Designing a minibinder for a cytochrome c domain-containing protein

A largely helical site that mixes nonpolar, polar and charged side chains poses a problem of matching: a binder has to cover the hydrocarbon without stranding polar groups away from water. The target here is a cytochrome c domain-containing protein from Alphaproteobacteria, and the binder is a helical miniprotein of 64 residues. All structures and effects described are computed, and none comes from measurement.

Target sequence: MINYKLLIILSFILFFKQLTADQNLDKGKVIAENICSVCHGVNGQANTGGNSVLVPNLTAQNEFYLIEKLKDYKSKKLEHHQMSLIADMLSVDDIKNVSKWYSSIKIEIEDIEK

Starting binder, the first baseline: SLEELMRFLRNNLSDEERETLKLRMARMMIKAMIAFDEAGDEGNRERRREFMEYMVRMQKKFFV

The two are predicted to dock like this:
């Protein structure tokens, strides 16, 4: 007798893991799209808003570095007229989710033929 | 008043609807912040900062 119940359970576990991973990135992506992207872009490329020199890129930045800096703005250990207000609007969970989103973006080095 | 409206919305929206409203309000506040900074109107700078701080407090009180 084939154990199709085990196969169904395994398929559900794999589907649930995929759905859970997508949902976590989706929460961070939604925050990035609605809040951060005005200046930093949804992908962390600060070419929106016209002055990319003053707005740092966030793409593939270390996750805990992003969390720490956002917490520093929220606590006013770092002060910036814009980022301090933005960090105040984020919950601790928002900070974790959006930091995971930007840190999880992969950078690939294009091999420039010599 | 804005406080009464936000309390009504908090109490009458689902969790998903409140999260959506939180994000849309935050986005509009950020766009206003940028517009205020770009306007360069020195005579109203303090009033605009006070308004932004008030709006942040309201957003935190009802959505965060």
């Amino acid at each position: 007798m084939i154990n199709y119940k085990l196969l169904i359970i395994l398929s559900f576990i794999l589907f649930f893991k995929q759905l859970t991973a997508d949902q976590n990135l989706d929460k961070g992506k939604v925050i990035a799209e609605n809040i951060c992207s005005v200046c930093h872009g949804v992908n962390g490329q600060a070419n929106t808003g016209g002055n990319s020199v003053l707005v740092p890129n966030l793409t593939a930045q270390n996750e805990f570095y992003l969390i720490e800096k956002l917490k520093d703005y929220k606590s006013k250990k770092l002060e910036h007229h814009q980022m301090s207000l933005i960090a105040d609007m984020l919950s601790v969970d928002d900070i974790k989710n959006v930091s995971k989103w930007y840190s999880s973006i992969k950078i690939e080095i294009e091999d420039i033929e010599k | 008043s804005l406080e009464e409206l936000m309390r009504f919305l908090r109490n009458n929206l689902s969790d998903e609807e409140r999260e959506t409203l939180k994000l849309r309000m935050a986005r509009m506040m950020i766009k206003a912040m940028i517009a205020f900074d770009e306007a360069g109107d020195e005579g109203n700078r303090e009033r605009r900062r006070e308004f932004m701080e008030y709006m942040v407090r309201m957003q935190k009180k009802f959505f965060v």

Each design mutates the baseline, the best binder so far. The mutation E19T leaves predicted binding about the same. Glu19, on the binder's second helix, sits near the like charge of the target's Asp94, whereas threonine has no lasting partner. The binder also shifts, trading contacts along its third helix and tail. Removing the charge is apparently not enough by itself, and the baseline stands.

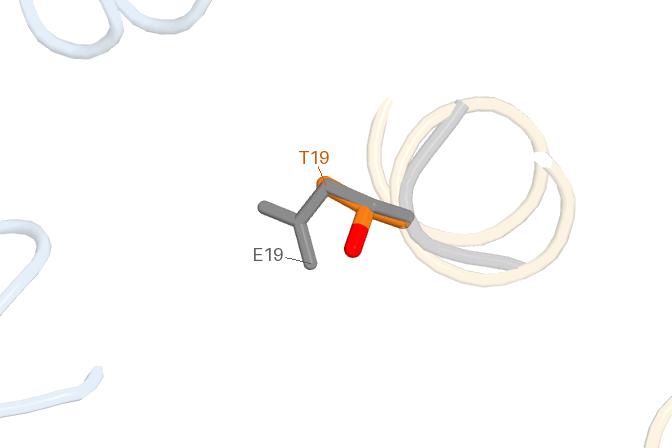
E19T, with the old binder overlaid on the new pose and no target residue near enough to draw; close-ups show old side chains in gray, new ones in orange and target residues in blue. The close-ups each come from a single predicted structure, whose polar contacts are dashed; the description keeps to bonds found in a majority of the models.

Together, L23I and Q59V are predicted to strengthen binding. On the second helix, Ile23 keeps leucine's contact with the target's Asn34 and adds Ile35. On the third, Val59 meets the target's Met89, as glutamine does. Both plausibly improve the nonpolar fit, although binder Ile30 loses touch with that methionine. Neither can be credited alone, and both enter the baseline.

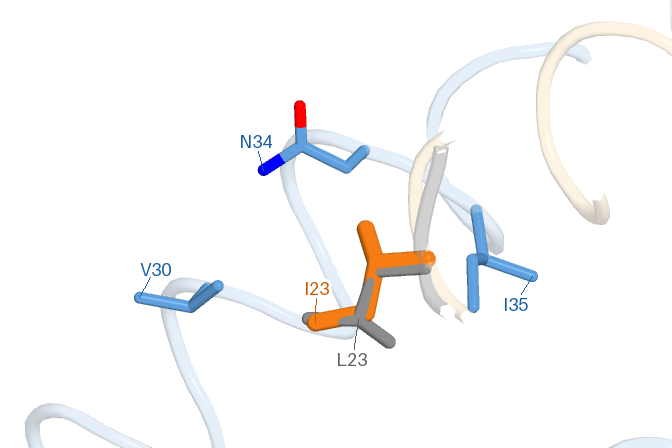
L23I beside target Val30, Asn34 and Ile35, with the old binder overlaid on the new pose.

With E19Q, the design is predicted to bind more tightly and becomes the baseline. An acid facing the target's Asp94 gives way to a neutral amide that hydrogen-bonds to it. Since threonine also removes the charge but brings no gain, the benefit probably depends on glutamine reaching far enough to make this bond.

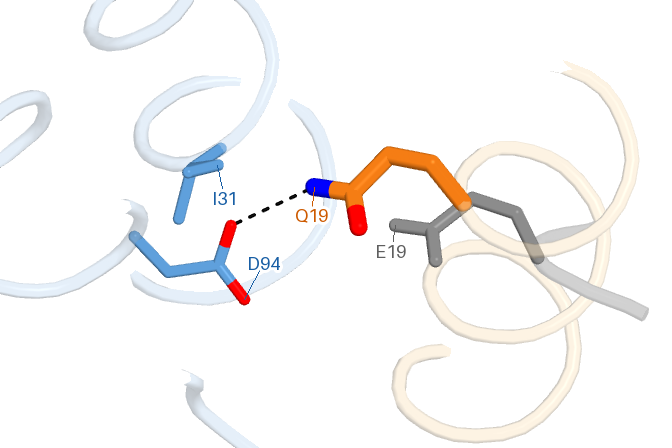
E19Q with target Ile31 and Asp94.

The combination of I23L, K31D and V59F is predicted to weaken binding and is dropped. Leu23 adds the target's Val30 and Ile31 to its neighbors, Phe59 stays against target Met89, and binder position 31 only grazes target Val38 with either charge. These contacts do not explain the loss, but they show that touching more residues need not help.

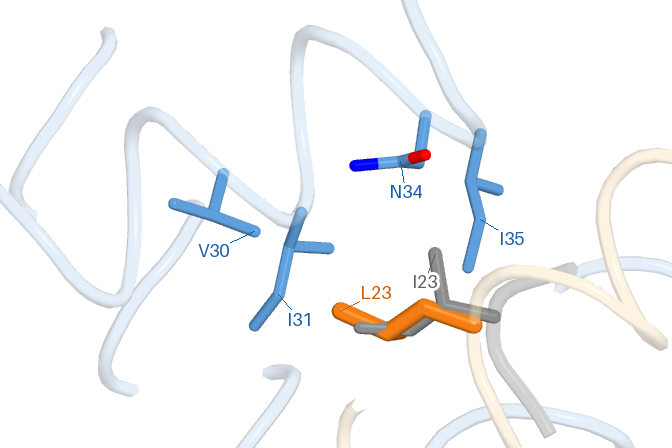
I23L among target Val30, Ile31, Asn34 and Ile35.

K22Y is predicted to destabilize the complex greatly. Lys22, on the binder's second helix, forms a salt bridge with the target's Asp94, while tyrosine offers only an uncharged hydrogen bond. Binder Gln19 also loses its bond to that aspartate, and Ile23 parts from target Ile35. The charge pair seems to hold this end of the interface in place, so lysine stays.

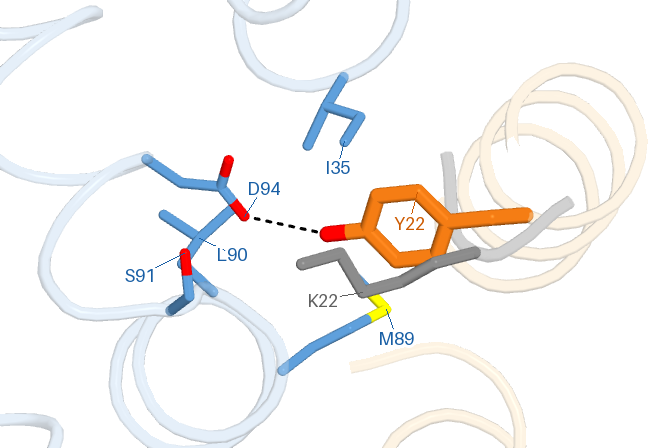
K22Y with target Asp94 and nearby Ile35, Met89, Leu90 and Ser91.

For E16D, the predicted effect is neutral. Glu16, early in the binder's second helix, just brushes the target's Thr20, and the shorter aspartate has no persistent contact. There seems little to lose here, and the baseline is unchanged.

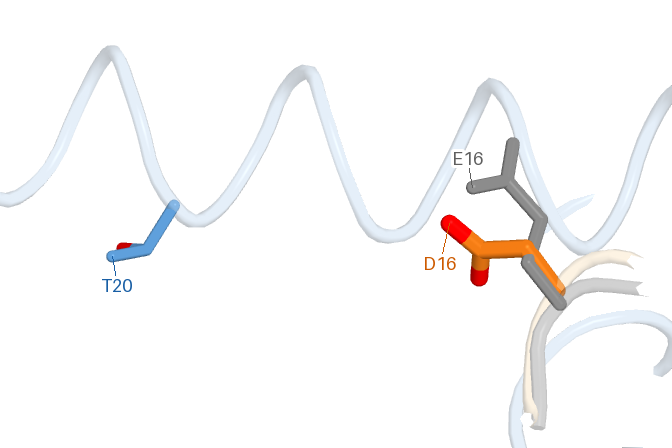
E16D near target Thr20.

The same shortening at the other end of that helix, E38D, makes no real difference to predicted binding. Neither acid engages the target consistently, and the binder keeps Glu38.

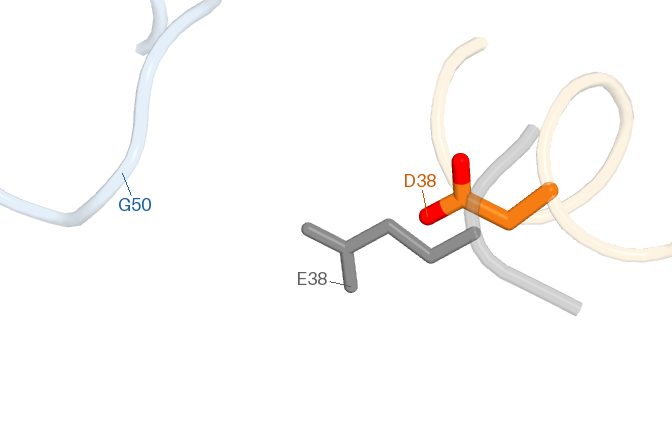
E38D near target Gly50.

A design carrying R27G and K31L is predicted to bind far more weakly and is set aside. In the baseline, Arg27 lies against the target's Asn34 and hydrogen-bonds to the backbone there and at Glu33, while Lys31 hardly reaches target Val38. The mutant cannot be placed reliably, so its contacts are unknown. Losing the arginine's bonds and putting flexible glycine in a helix are likely causes, though neither mutation is tested alone.

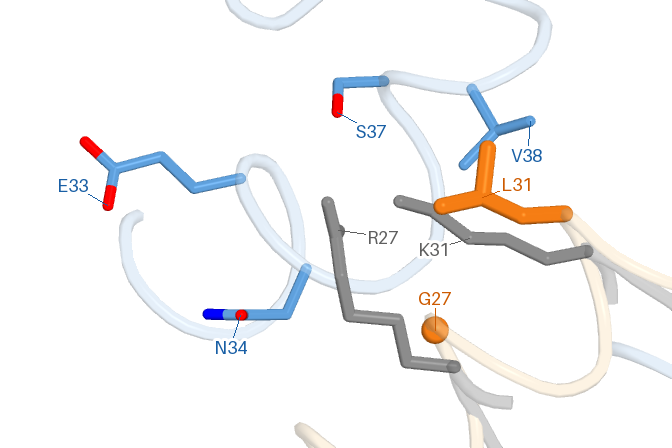
R27G and K31L with target Glu33, Asn34, Ser37 and Val38.

M29I is predicted to stabilize the complex and joins the baseline. Both side chains rest against the target's Met89 from the second helix, so the contacts offer no clear reason. Isoleucine has fewer rotatable bonds and may give up less freedom on binding.

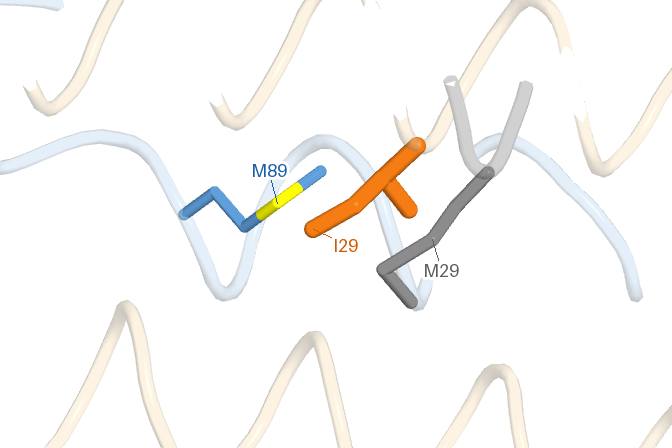
M29I beside target Met89.

Predicted binding holds steady with I34V, which is not adopted. Ile34, on the binder's second helix, leans on the target's Val38, whereas the smaller valine only skims Val38 and Cys39. A hydrogen bond gained between binder Arg27 and the backbone of target Glu33 may offset the looser fit.

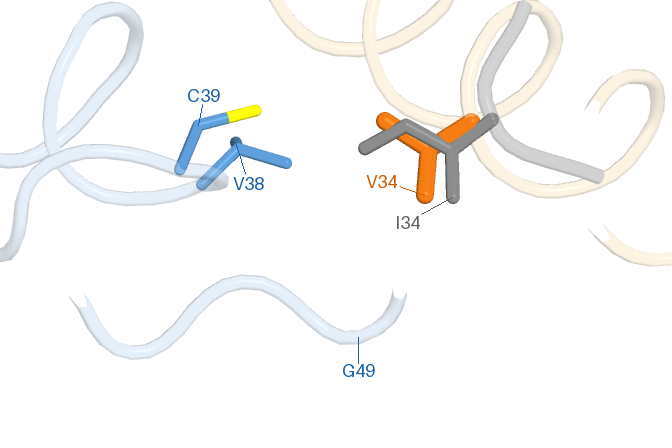
I34V with target Val38, Cys39 and Gly49.

The mutation I30T has little predicted effect. From the middle of the second helix, isoleucine spans the target's Ile35, Val38 and Ile86, and threonine retains the latter two. Its similar branched shape may preserve enough of the fit despite the hydroxyl. The baseline keeps Ile30.

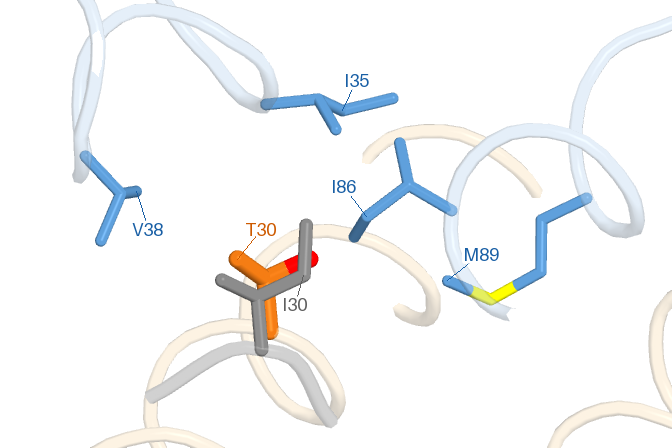
I30T facing target Ile35, Val38, Ile86 and Met89.

Combining T20E, G43E and R48H gives a design predicted to bind about as well as the baseline. Binder Glu20 gains a glancing touch with the target's Phe15, while position 43 in a loop and position 48 on the third helix lack a regular partner before and after. The altered charges are probably too peripheral to matter, and none is kept.

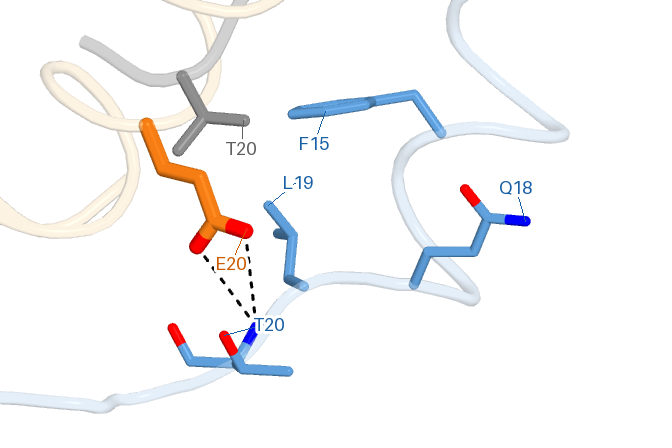
T20E near target Phe15, Gln18, Leu19 and Thr20.

For I30W with M33E, the predicted effect is strongly negative. Trp30 still meets the target's Val38 and Ile86 but exchanges Ile35 for Gln82. Glu33 hydrogen-bonds to target His81 in place of methionine's contact with Gln82. The binder also loses the bond from Asp37 to target Gln82 and the contact of Ile23 with target Ile35. A bulky ring, a new charge beside a nonpolar patch, or both may unseat the second helix. The pair is discarded.

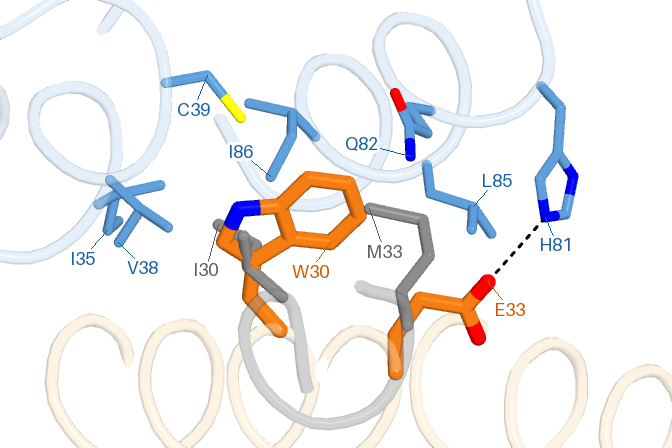
I30W and M33E with target residues including Ile35, Val38, His81, Gln82 and Ile86.

I34V, M52L and M55L together are predicted to strengthen binding, giving a new baseline. Val34 now sits against the target's Gly50 instead of Val38. On the binder's third helix, Leu52 gains a light touch with target Leu85, position 55 remains without a partner, and Arg49 settles against that same leucine. Because I34V alone is neutral, the gain appears to need at least one of the new leucines, perhaps through the seating of the third helix.

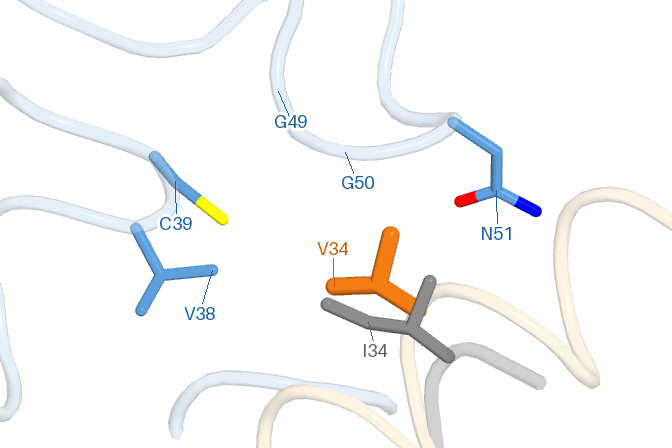
I34V with target Val38, Cys39, Gly49, Gly50 and Asn51.

R24K leaves the modelled complex about as stable as before and is not carried forward. The swap conserves the charge at a second-helix position where neither side chain holds on to the target.

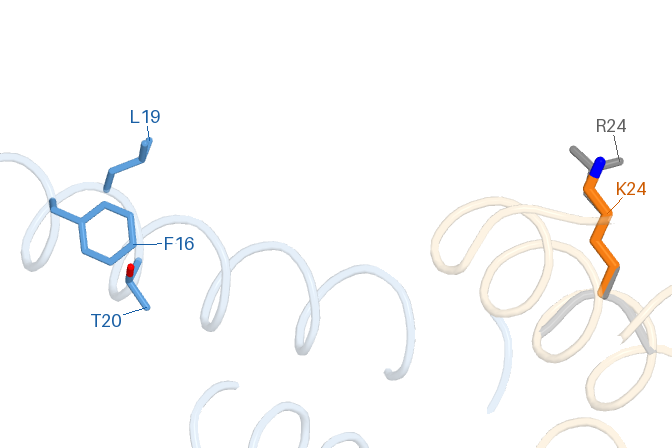
R24K near target Phe16, Leu19 and Thr20.

With F8M, V34T and D37T, the binder is predicted to bind more weakly, so the baseline stays. Its Asp37 lies against the target's Asn51, shares a backbone hydrogen bond with it, and also bonds to target Gln82, whereas Thr37 merely grazes that glutamine. Thr34 leaves target Gly50 for a faint touch on Val38, and binder Met33 loses target Ile86. Position 8, on the first helix, has no regular contact either way. The lost hydrogen bonds are a plausible cause, but their effect is not isolated.

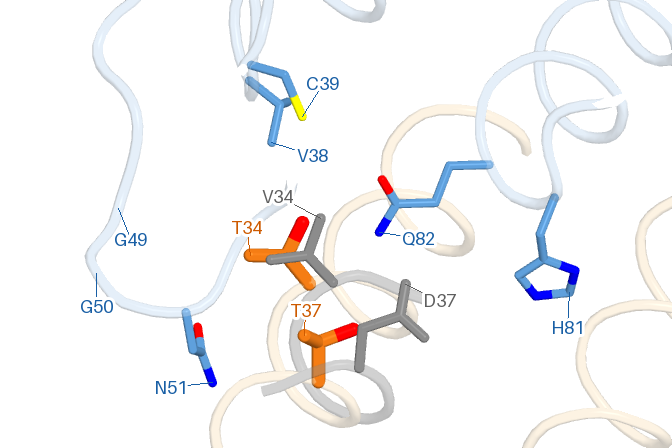
D37T and V34T with target residues including Val38, Gly50, Asn51 and Gln82.

The set L5V, E38A and K60R produces no appreciable change in predicted binding and is not retained. On the third helix, Arg60 preserves lysine's salt bridge with the target's Asp88, though not its close packing, which suggests that either base serves. Binder position 5 stays out of the interface, and Ala38 gives up only marginal contacts with target Gly50 and Asn51.

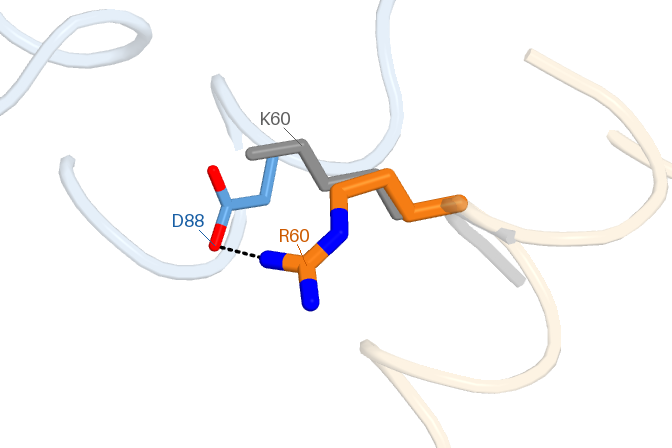
K60R beside target Asp88.

The best design overall carries E19Q, L23I, M29I, I34V, M52L, M55L and Q59V. It is predicted to bind far more tightly than the starting binder, and its interface is modelled with confidence.

Final sequence: SLEELMRFLRNNLSDEERQTLKIRMARMIIKAMVAFDEAGDEGNRERRREFLEYLVRMVKKFFV

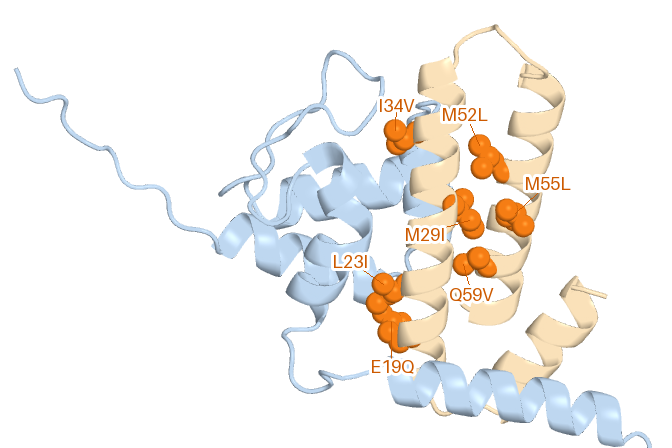
The final complex, with the target in pale blue, the binder in pale orange and side chains that differ from the start as orange spheres.

Against this target, the predictions favor a nonpolar center built from small and medium side chains. The binder's Ile23, Ala26, Ile29, Ile30 and Met33 on the second helix, with Val56 and Val59 on the third, cover the target's Ile35, Val38, Leu85, Ile86 and Met89. Threonine is tolerated at binder position 30, and valine at 34 is favored in company with leucines at 52 and 55.

Around that center, the predictions favor matched polar partners: Lys22 and Gln19 for the target's Asp94, a positive charge at position 60 for its Asp88, Arg27 and Arg49 for its backbone at Asn34 and His81, and Asp37 for its Asn51 and Gln82. They argue against tyrosine at binder position 22 and, on the evidence of combined mutations only, against glycine at 27, large aromatics at 30 or 59, acids at 31 or 33, and threonines at 34 and 37. Conservative swaps at the fringe, such as those at positions 16, 24 and 38, are expected to change little.